Client: The target is EthD, an ethyl tert-butyl ether degradation protein from Acetobacteraceae.

Target sequence: MLTRTAIYEGTIQDGREDEFFRRVRDELMPIWRDFPGLLSMRVQRRVSADTSARPIPMILEMDFANQAAIDALSSSPVRERAHAATLEVMKLFDGDFYHLVSEAL

Starting minibinder: MSEKERRKEELYQKAKRSAEEYYRADLKKNGLEDNPETRKYFKKIFKFYIAMYADDAGELREELLRRVDQ

Here is the predicted structure of the unmutated complex.
């Protein structure tokens, strides 16, 4: 089993953090749950961080059986639909996101 | 041109086309005109599509994001 983690590094517009996470929950998570090959998902809102930590208000974790399942997601029509919806919500977010793939020890 | 350089250029151009399409649709949806103020928004959209498409390309992502900033 592999976990594909998306790190959202940046800042949410001042005063709109609750709106941002409401839209993630209501508009994005339903789409993300439909991703082919997805075994489980965790969307996490930062509660606290060390002062030296990079600004990461959200982490998204998605579990897949193997790398082939992750690769198949890249060409999926569901992922294509997710791009525009994600971008609408990310209008409230000033930053970047990037991925890593990991396995449990 | 190497295969890696060709793939990098293809991802950049694909992301640019997707960003332009989304940008034009969003301006029309909101009744906005394309001007220097709204064009700042295009760069954010463009970086978003770079991040979406280059995550499969691995290490070229940072280079492409820098290219958008010029």
């Amino acid at each position: 089993m592999l976990t594909r983690t998306a790190i959202y590094e940046g800042t949410i517009q001042d005063g709109r953090e609750d709106e941002f996470f409401r839209r993630v929950r209501d508009e994005l998570m339903p789409i993300w749950r439909d991703f082919p090959g997805l075994l489980s998902m965790r969307v996490q809102r930062r509660v606290s961080a060390d002062t030296s930590a990079r600004p990461i208000p959200m982490i998204l974790e998605m579990d897949f059986a193997n790398q082939a399942a992750i690769d198949a997601l890249s060409s999926s029509p569901v992922r294509e639909r997710a791009h525009a919806a994600t971008l609408e919500v990310m209008k409230l977010f000033d930053g970047d996101f990037y991925h890593l793939v990991s396995e449990a020890l | 041109m190497s295969e890696k350089e060709r793939r990098k250029e293809e991802l950049y151009q694909k992301a640019k086309r997707s960003a332009e399409e989304y940008y034009r649709a969003d301006l029309k949806k909101n009744g906005l005109e394309d001007n220097p103020e709204t064009r700042k928004y295009f760069k954010k959209i463009f970086k978003f599509y770079i991040a979406m498409y280059a995550d499969d390309a691995g290490e070229l992502r940072e280079e492409l994001l820098r290219r958008v900033d010029q």

Consultant: All structures and binding effects here are computed estimates that only experiments could confirm.

Client: What does Asp26→Ala/Leu65→Ala do to the binder?

Consultant: Asp26, in helix 1, forms a salt bridge with target Lys91, close to the like-charged target Glu88. Leu65, in helix 3, grazes target Asp96. Predicted affinity falls sharply, and no reliable complex emerges. Alanine cannot pair with lysine, though losing the leucine may also matter.

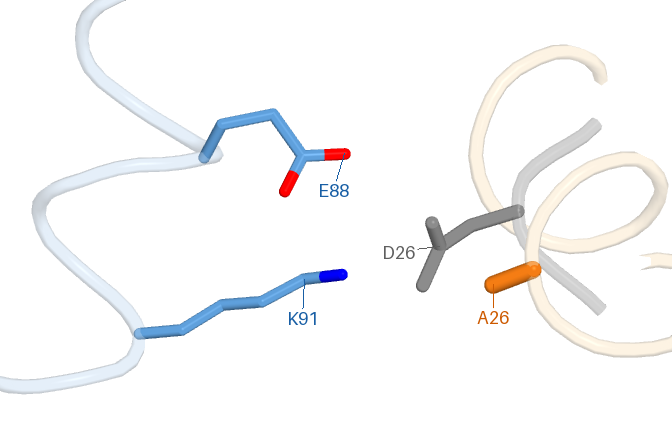
Asp26→Ala, with the old side chain gray, the new one orange, and target Glu88 and Lys91 blue. Dashes in these pictures mark polar contacts in a single prediction; some don't hold up in repeat predictions, and the text doesn't count them.

Client: What about Ala51→Ser/Asp55→Gly in helix 2?

Consultant: Ala51 rests on target Phe97, and Asp55 pairs with target Arg4 and Arg79. Predicted binding is essentially unchanged. Ser51 adds hydrogen bonds to target Asp96 and the Phe97 backbone, while binder Asp56 takes over the Arg4 pairing. These gains may offset the loss of Asp55.

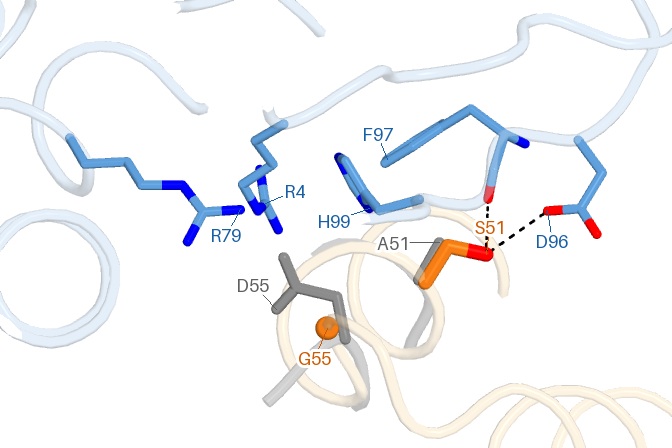
Ala51→Ser/Asp55→Gly with target Arg4, Arg79, Asp96 and Phe97.

Client: And Tyr22→Phe/Asp26→Gln/Ala51→Leu?

Consultant: Tyr22, in helix 1, lies against target Ala84 and Leu87 and hydrogen-bonds to Glu88. Asp26 pairs with target Lys91, and Ala51 touches target Phe97. Predicted binding is reduced, with the binder's placement uncertain. The missing hydroxyl, missing charge or added bulk could each be responsible.

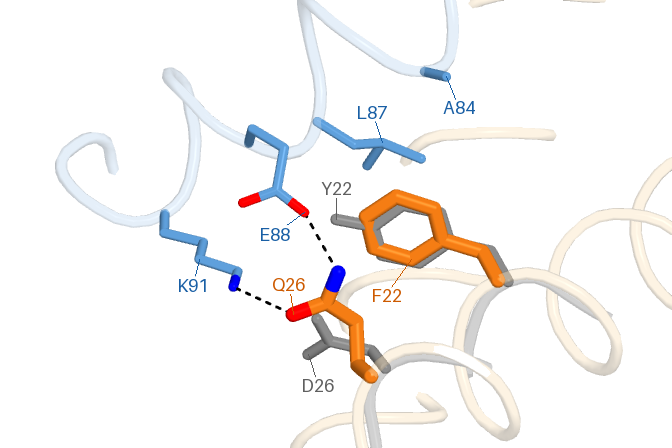
Tyr22→Phe/Asp26→Gln with target Ala84, Leu87, Glu88 and Lys91.

Client: How does Met52→Thr/Asp55→Trp fare?

Consultant: Met52, in helix 2, contacts target His83 and Phe97 and makes a backbone hydrogen bond to Arg79. Asp55 pairs with target Arg4 and Arg79. The candidate is predicted to be neutral. Thr52 loses Phe97, but Trp55 spreads over target Arg4, Ile70, Ser74 and Arg79, perhaps substituting packing for charge pairing.

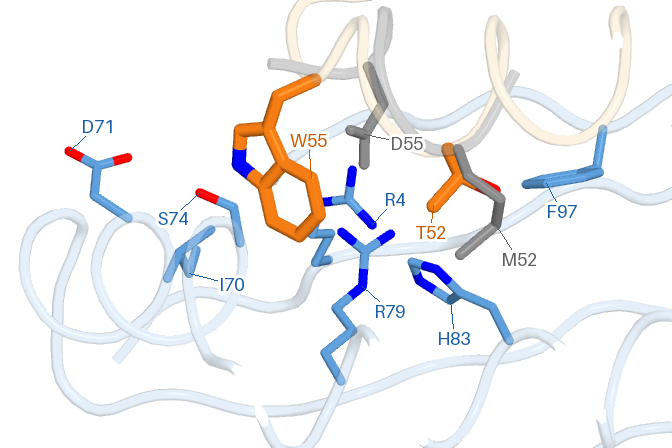
Met52→Thr/Asp55→Trp with target Arg4, Ile70, Ser74, Arg79, His83 and Phe97.

Client: What happens with Asp26→Phe/Arg61→Glu?

Consultant: Asp26 pairs with target Lys91. Arg61, in helix 3, reaches a target strand, pairing with Asp96, hydrogen-bonding to the Phe97 backbone and leaning on Tyr98. Predicted affinity decreases greatly, and the model finds no convincing arrangement. Neither salt bridge can survive, and Glu61 would probably repel target Asp96.

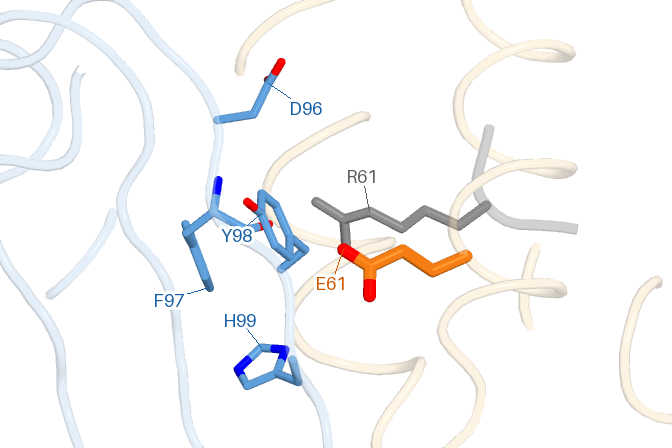
Arg61→Glu with target Asp96, Phe97, Tyr98 and His99.

Client: What of Asp26→Gln/Tyr41→Gln/Phe48→Lys?

Consultant: Asp26 and helix 2's Tyr41 both engage target Lys91. Phe48, also in helix 2, nestles among target His83, Thr86, Leu87 and Phe97. This is predicted to be strongly deleterious, leaving no trustworthy complex. Burying lysine in that largely nonpolar patch is plausibly costly, but its effect is not isolated.

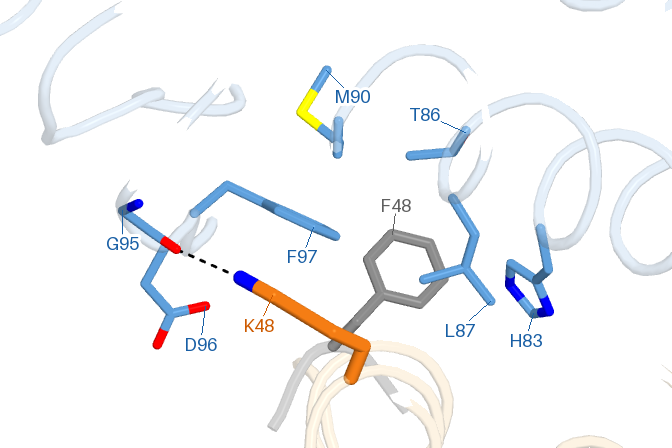
Phe48→Lys with target His83, Thr86, Leu87 and Phe97.

Client: And Lys44→Arg/Phe48→Thr/Arg61→Glu?

Consultant: Lys44, in helix 2, hydrogen-bonds to the target Phe93 backbone. Phe48 fills the patch by target Leu87, and Arg61 pairs with target Asp96. Predicted affinity falls, and the binding geometry is unresolved. The smaller threonine and the charge reversal are likelier causes than the conservative arginine.

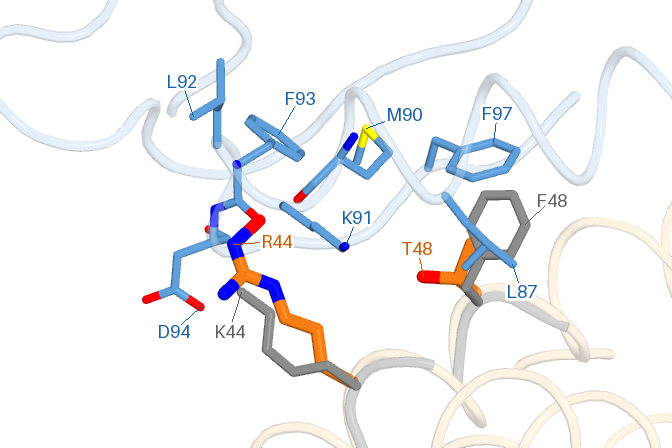
Lys44→Arg/Phe48→Thr with target Leu87, Met90, Phe93 and Phe97.

Client: What comes of Gln13→Glu/Glu21→Arg/Met52→Glu?

Consultant: Gln13 and Glu21, in helix 1, have no lasting target contact, whereas Met52 sits by target Arg79, His83 and Phe97. Predicted binding is improved, making this the running best. Glu52 keeps the packing and adds a salt bridge to target Arg79 and a hydrogen bond to His83. That probably outweighs the loss of binder Tyr41's hydrogen bond and Tyr53's packing, although the helix 1 substitutions may contribute indirectly.

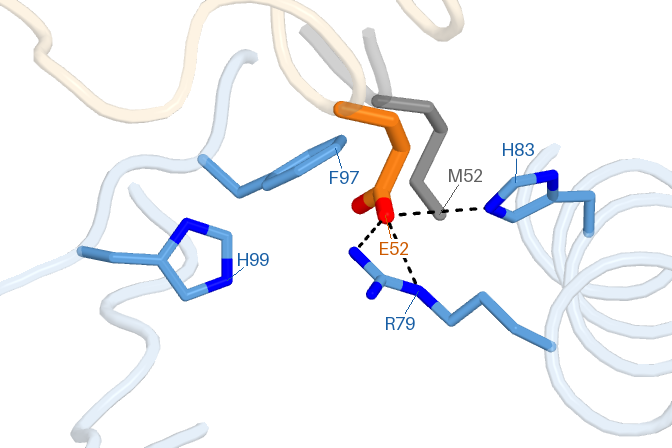
Met52→Glu with target Arg79, His83 and Phe97.

Client: On that background, what about Lys29→Leu/Ile45→Met/Glu52→Ser?

Consultant: Here helix 1's Lys29 pairs with target Glu88, helix 2's Ile45 touches target Leu87, and Glu52 pairs with target Arg79. Predicted affinity decreases. Met45 still meets Leu87, and Ser52 hydrogen-bonds to Arg79 and His83, but both salt bridges disappear. New contacts from binder Tyr53 to target Glu80 and His83 apparently cannot compensate.

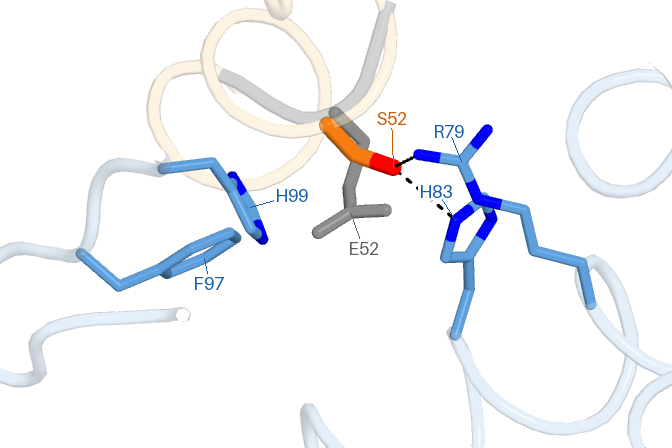
Glu52→Ser with target Arg79, His83 and Phe97.

Client: How about Lys44→Arg/Tyr53→Leu/Arg61→Leu?

Consultant: Lys44 bonds to the backbone of target Met90 and Phe93, helix 2's Tyr53 brushes target Glu80 and His83, and Arg61 grips the target strand at Asp96. The combination is predicted to be deleterious. Arg44 preserves the backbone bonds and Leu53 still brushes His83, but Leu61 merely skims target Tyr98. Losing Arg61's polar contacts seems the main cost.

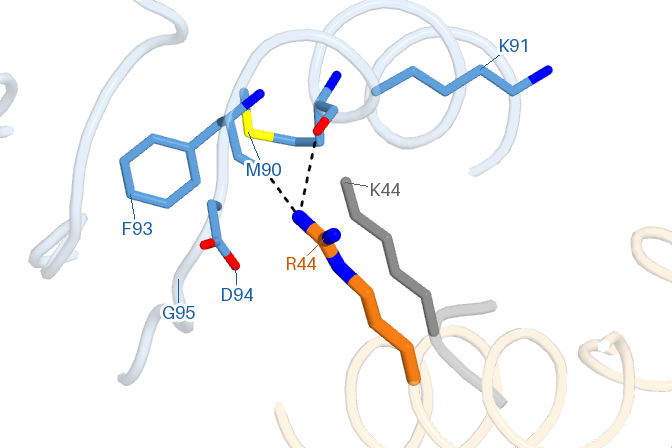
Lys44→Arg with target Met90, Lys91 and Phe93.

Client: What does Ala51→Lys/Leu60→Asn do?

Consultant: Ala51 touches target Phe97, while Leu60, in a loop, has no persistent partner. Predicted affinity rises, and both substitutions join the running best. Lys51 keeps the Phe97 contact and pairs with target Asp96, while binder Asp56 now engages target Ser74 and Arg79. Asn60 stays clear of the target, so the added charge pairing is the likelier explanation.

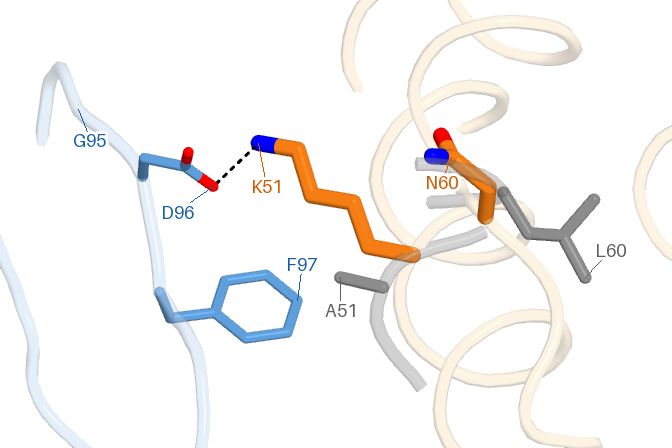
Ala51→Lys/Leu60→Asn with target Gly95, Asp96 and Phe97.

Client: And Lys4→Arg/Leu64→Tyr?

Consultant: Neither Lys4, in helix 1, nor Leu64, in helix 3, steadily touches the target. Predicted binding is about the same. Their replacements make no lasting contact either, which probably explains why.

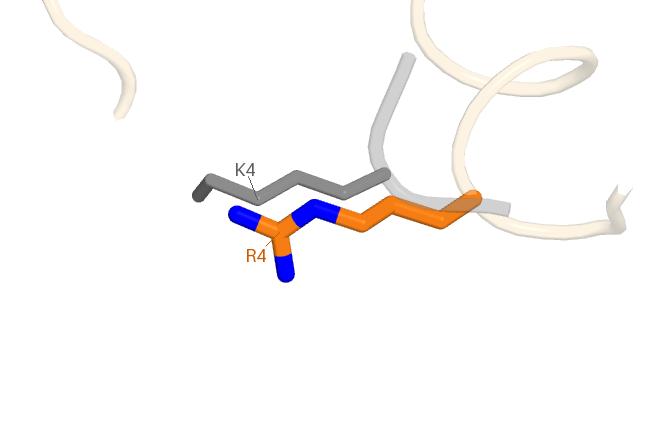
Lys4→Arg, with no target residue near enough to draw.

Client: What about Tyr49→Arg/Lys51→Asp/Glu52→Leu?

Consultant: Tyr49, in helix 2, covers target His83 and Leu87. Lys51 pairs with target Asp96, and Glu52 with target Arg79. Predicted binding is greatly reduced, with no dependable placement. Asp51 would face a like charge, Leu52 cannot form a salt bridge, and Arg49 brings charge to a packing site. Any of these could hurt.

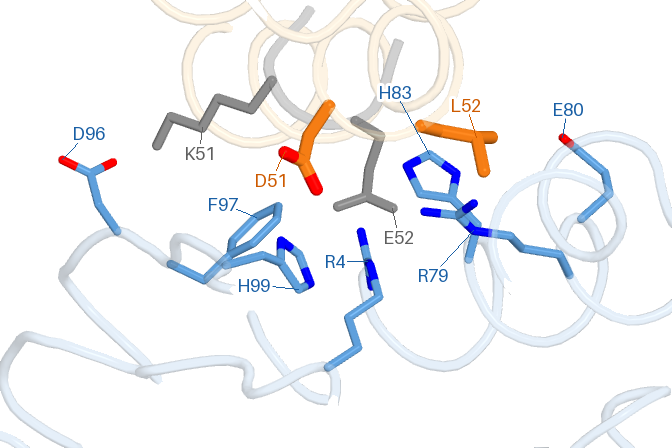
Lys51→Asp/Glu52→Leu with target Arg79, His83, Asp96 and Phe97.

Client: How does Tyr41→Phe/Tyr49→Leu/Glu52→Asp compare?

Consultant: Tyr41 leans on target Lys91, Tyr49 on target His83 and Leu87, and Glu52 engages target Arg79, His83 and Phe97. Predicted affinity falls. Phe41 keeps its contact, but Leu49 misses Leu87, and Asp52 retains its polar bonds while no longer packing against His83. Smaller side chains seem to cover this target helix less well.

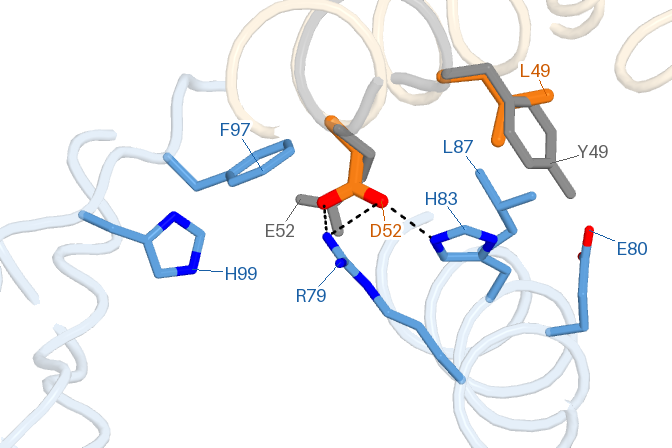
Tyr49→Leu/Glu52→Asp with target Arg79, His83, Leu87 and Phe97.

Client: What happens with Ala25→Glu/Leu64→Tyr?

Consultant: Ala25, in helix 1, lacks a steady target partner, as does Leu64. The pair is predicted to be neutral. Neither new side chain finds a partner, so the added charge apparently goes unused.

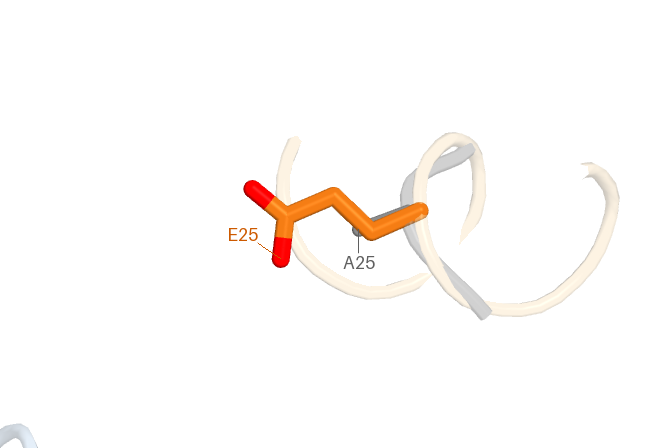
Ala25→Glu, with no target residue within drawing range.

Client: And Tyr22→Trp/Lys29→Ser/Lys51→Glu?

Consultant: Tyr22 contacts target Ala84 and Leu87 and hydrogen-bonds to Glu88, including its backbone. Lys29 also pairs with Glu88, and Lys51 with target Asp96. Predicted affinity decreases steeply, and the complex is poorly defined. Tryptophan may fit badly, serine gives up a salt bridge, and glutamate probably repels Asp96.

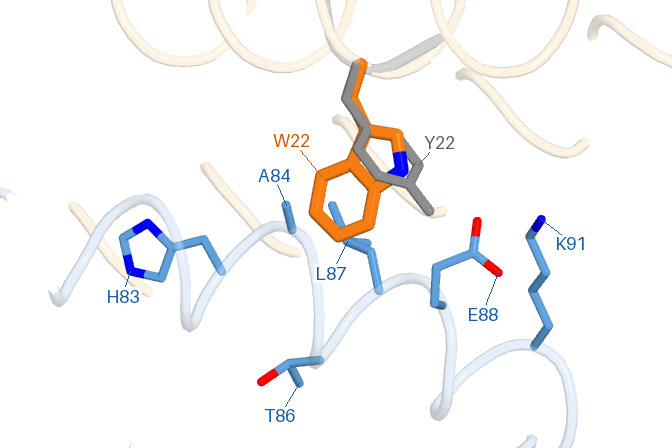
Tyr22→Trp, laid onto the earlier design's pose, with target Ala84, Leu87 and Glu88.

Client: What of Tyr22→Met/Asp26→Ile/Tyr41→Trp?

Consultant: Tyr22 bonds to target Glu88, while Asp26 and Tyr41 meet target Lys91. Predicted binding is much reduced. Met22 keeps the packing against target Ala84 and Leu87 without the hydrogen bonds, Ile26 loses contact, and Trp41 only grazes Lys91. Binder Lys29 also releases Glu88, and binder Glu52 stops packing against target His83. Nonpolar contact alone seems insufficient beside these charged target residues.

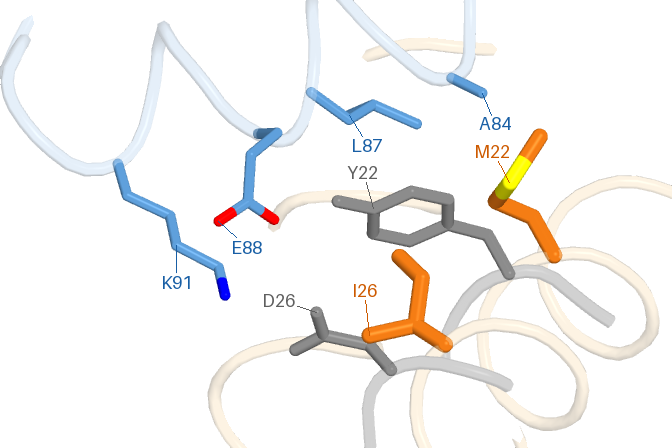
Tyr22→Met/Asp26→Ile with target Ala84, Leu87, Glu88 and Lys91.

Client: How about Tyr41→Gln/Ile50→Val/Leu64→Tyr?

Consultant: Tyr41 rests on target Lys91, while Ile50, in helix 2, and Leu64 have no regular target contact. The candidate is predicted to be beneficial and becomes the running best. The contacts do not explain why. None of the new residues steadily touches the target, binder Lys51 leaves target Phe97, and binder Glu52 loses its hydrogen bond to target His83. Since Gln41 is tolerated here, the earlier loss with it more likely came from positions 26 and 48.

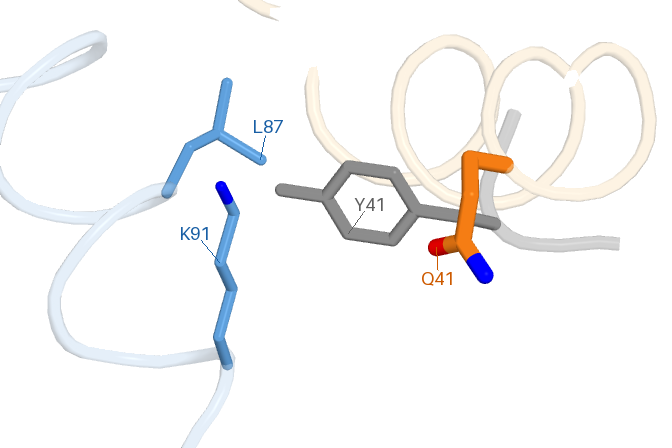
Tyr41→Gln with target Leu87 and Lys91.

Client: What does Asp26→Gly/Glu52→Asp/Asp56→Arg do?

Consultant: Asp26 pairs with target Lys91. Glu52 and helix 2's Asp56 both pair with target Arg79, and Asp56 also touches target Ser74. Predicted affinity falls markedly, with no credible binding arrangement. Glycine removes a salt bridge and may loosen helix 1, Asp52 has less reach, and Arg56 probably repels Arg79.

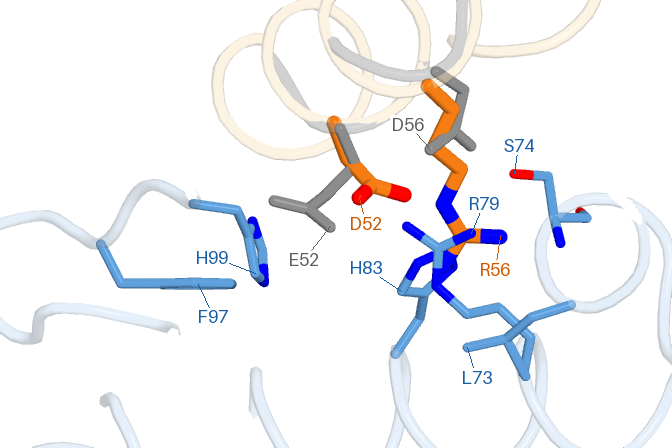
Glu52→Asp/Asp56→Arg, laid onto the earlier design's pose, with target Ser74, Arg79, His83 and Phe97.

Client: Which design is best overall?

Consultant: It is the one carrying Gln13→Glu/Glu21→Arg/Tyr41→Gln/Ile50→Val/Ala51→Lys/Met52→Glu/Leu60→Asn/Leu64→Tyr. Its predicted binding is greatly improved over the start, and its interface is modelled with confidence.

Final sequence: MSEKERRKEELYEKAKRSAERYYRADLKKNGLEDNPETRKQFKKIFKFYVKEYADDAGENREEYLRRVDQ

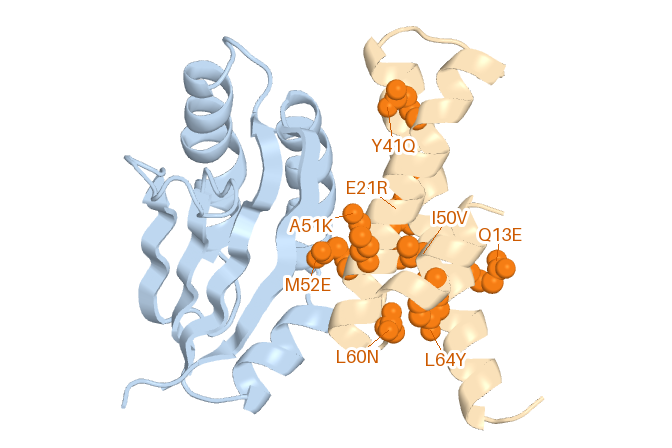
The final complex, with the target pale blue, the binder pale orange and side chains that differ from the start as orange spheres.

Client: So what does this target want from a binder?

Consultant: The predictions favor a largely aromatic center ringed by complementary charges. Binder Phe48, Tyr49, Ile45 and Tyr22 cover the target surface formed by His83, Ala84, Thr86, Leu87 and Phe97, with Tyr22 also hydrogen-bonding to target Glu88.

Around that center, they favor acidic side chains at binder positions 52 and 56 for target Arg79, preferably the longer glutamate at 52, and aspartate at 26 for target Lys91. Basic side chains suit positions 51 and 61, facing target Asp96, and 29, facing target Glu88. Every candidate that replaces Asp26 or Arg61 has lower predicted affinity, whereas positions 41, 55 and 64 tolerate change.

Because the substitutions come in groups, individual roles remain inferences. Still, the predictions argue against shrinking or charging the aromatic center, stripping the polar groups that face target Glu88 and Lys91, and placing like charges opposite target Asp96 or Arg79.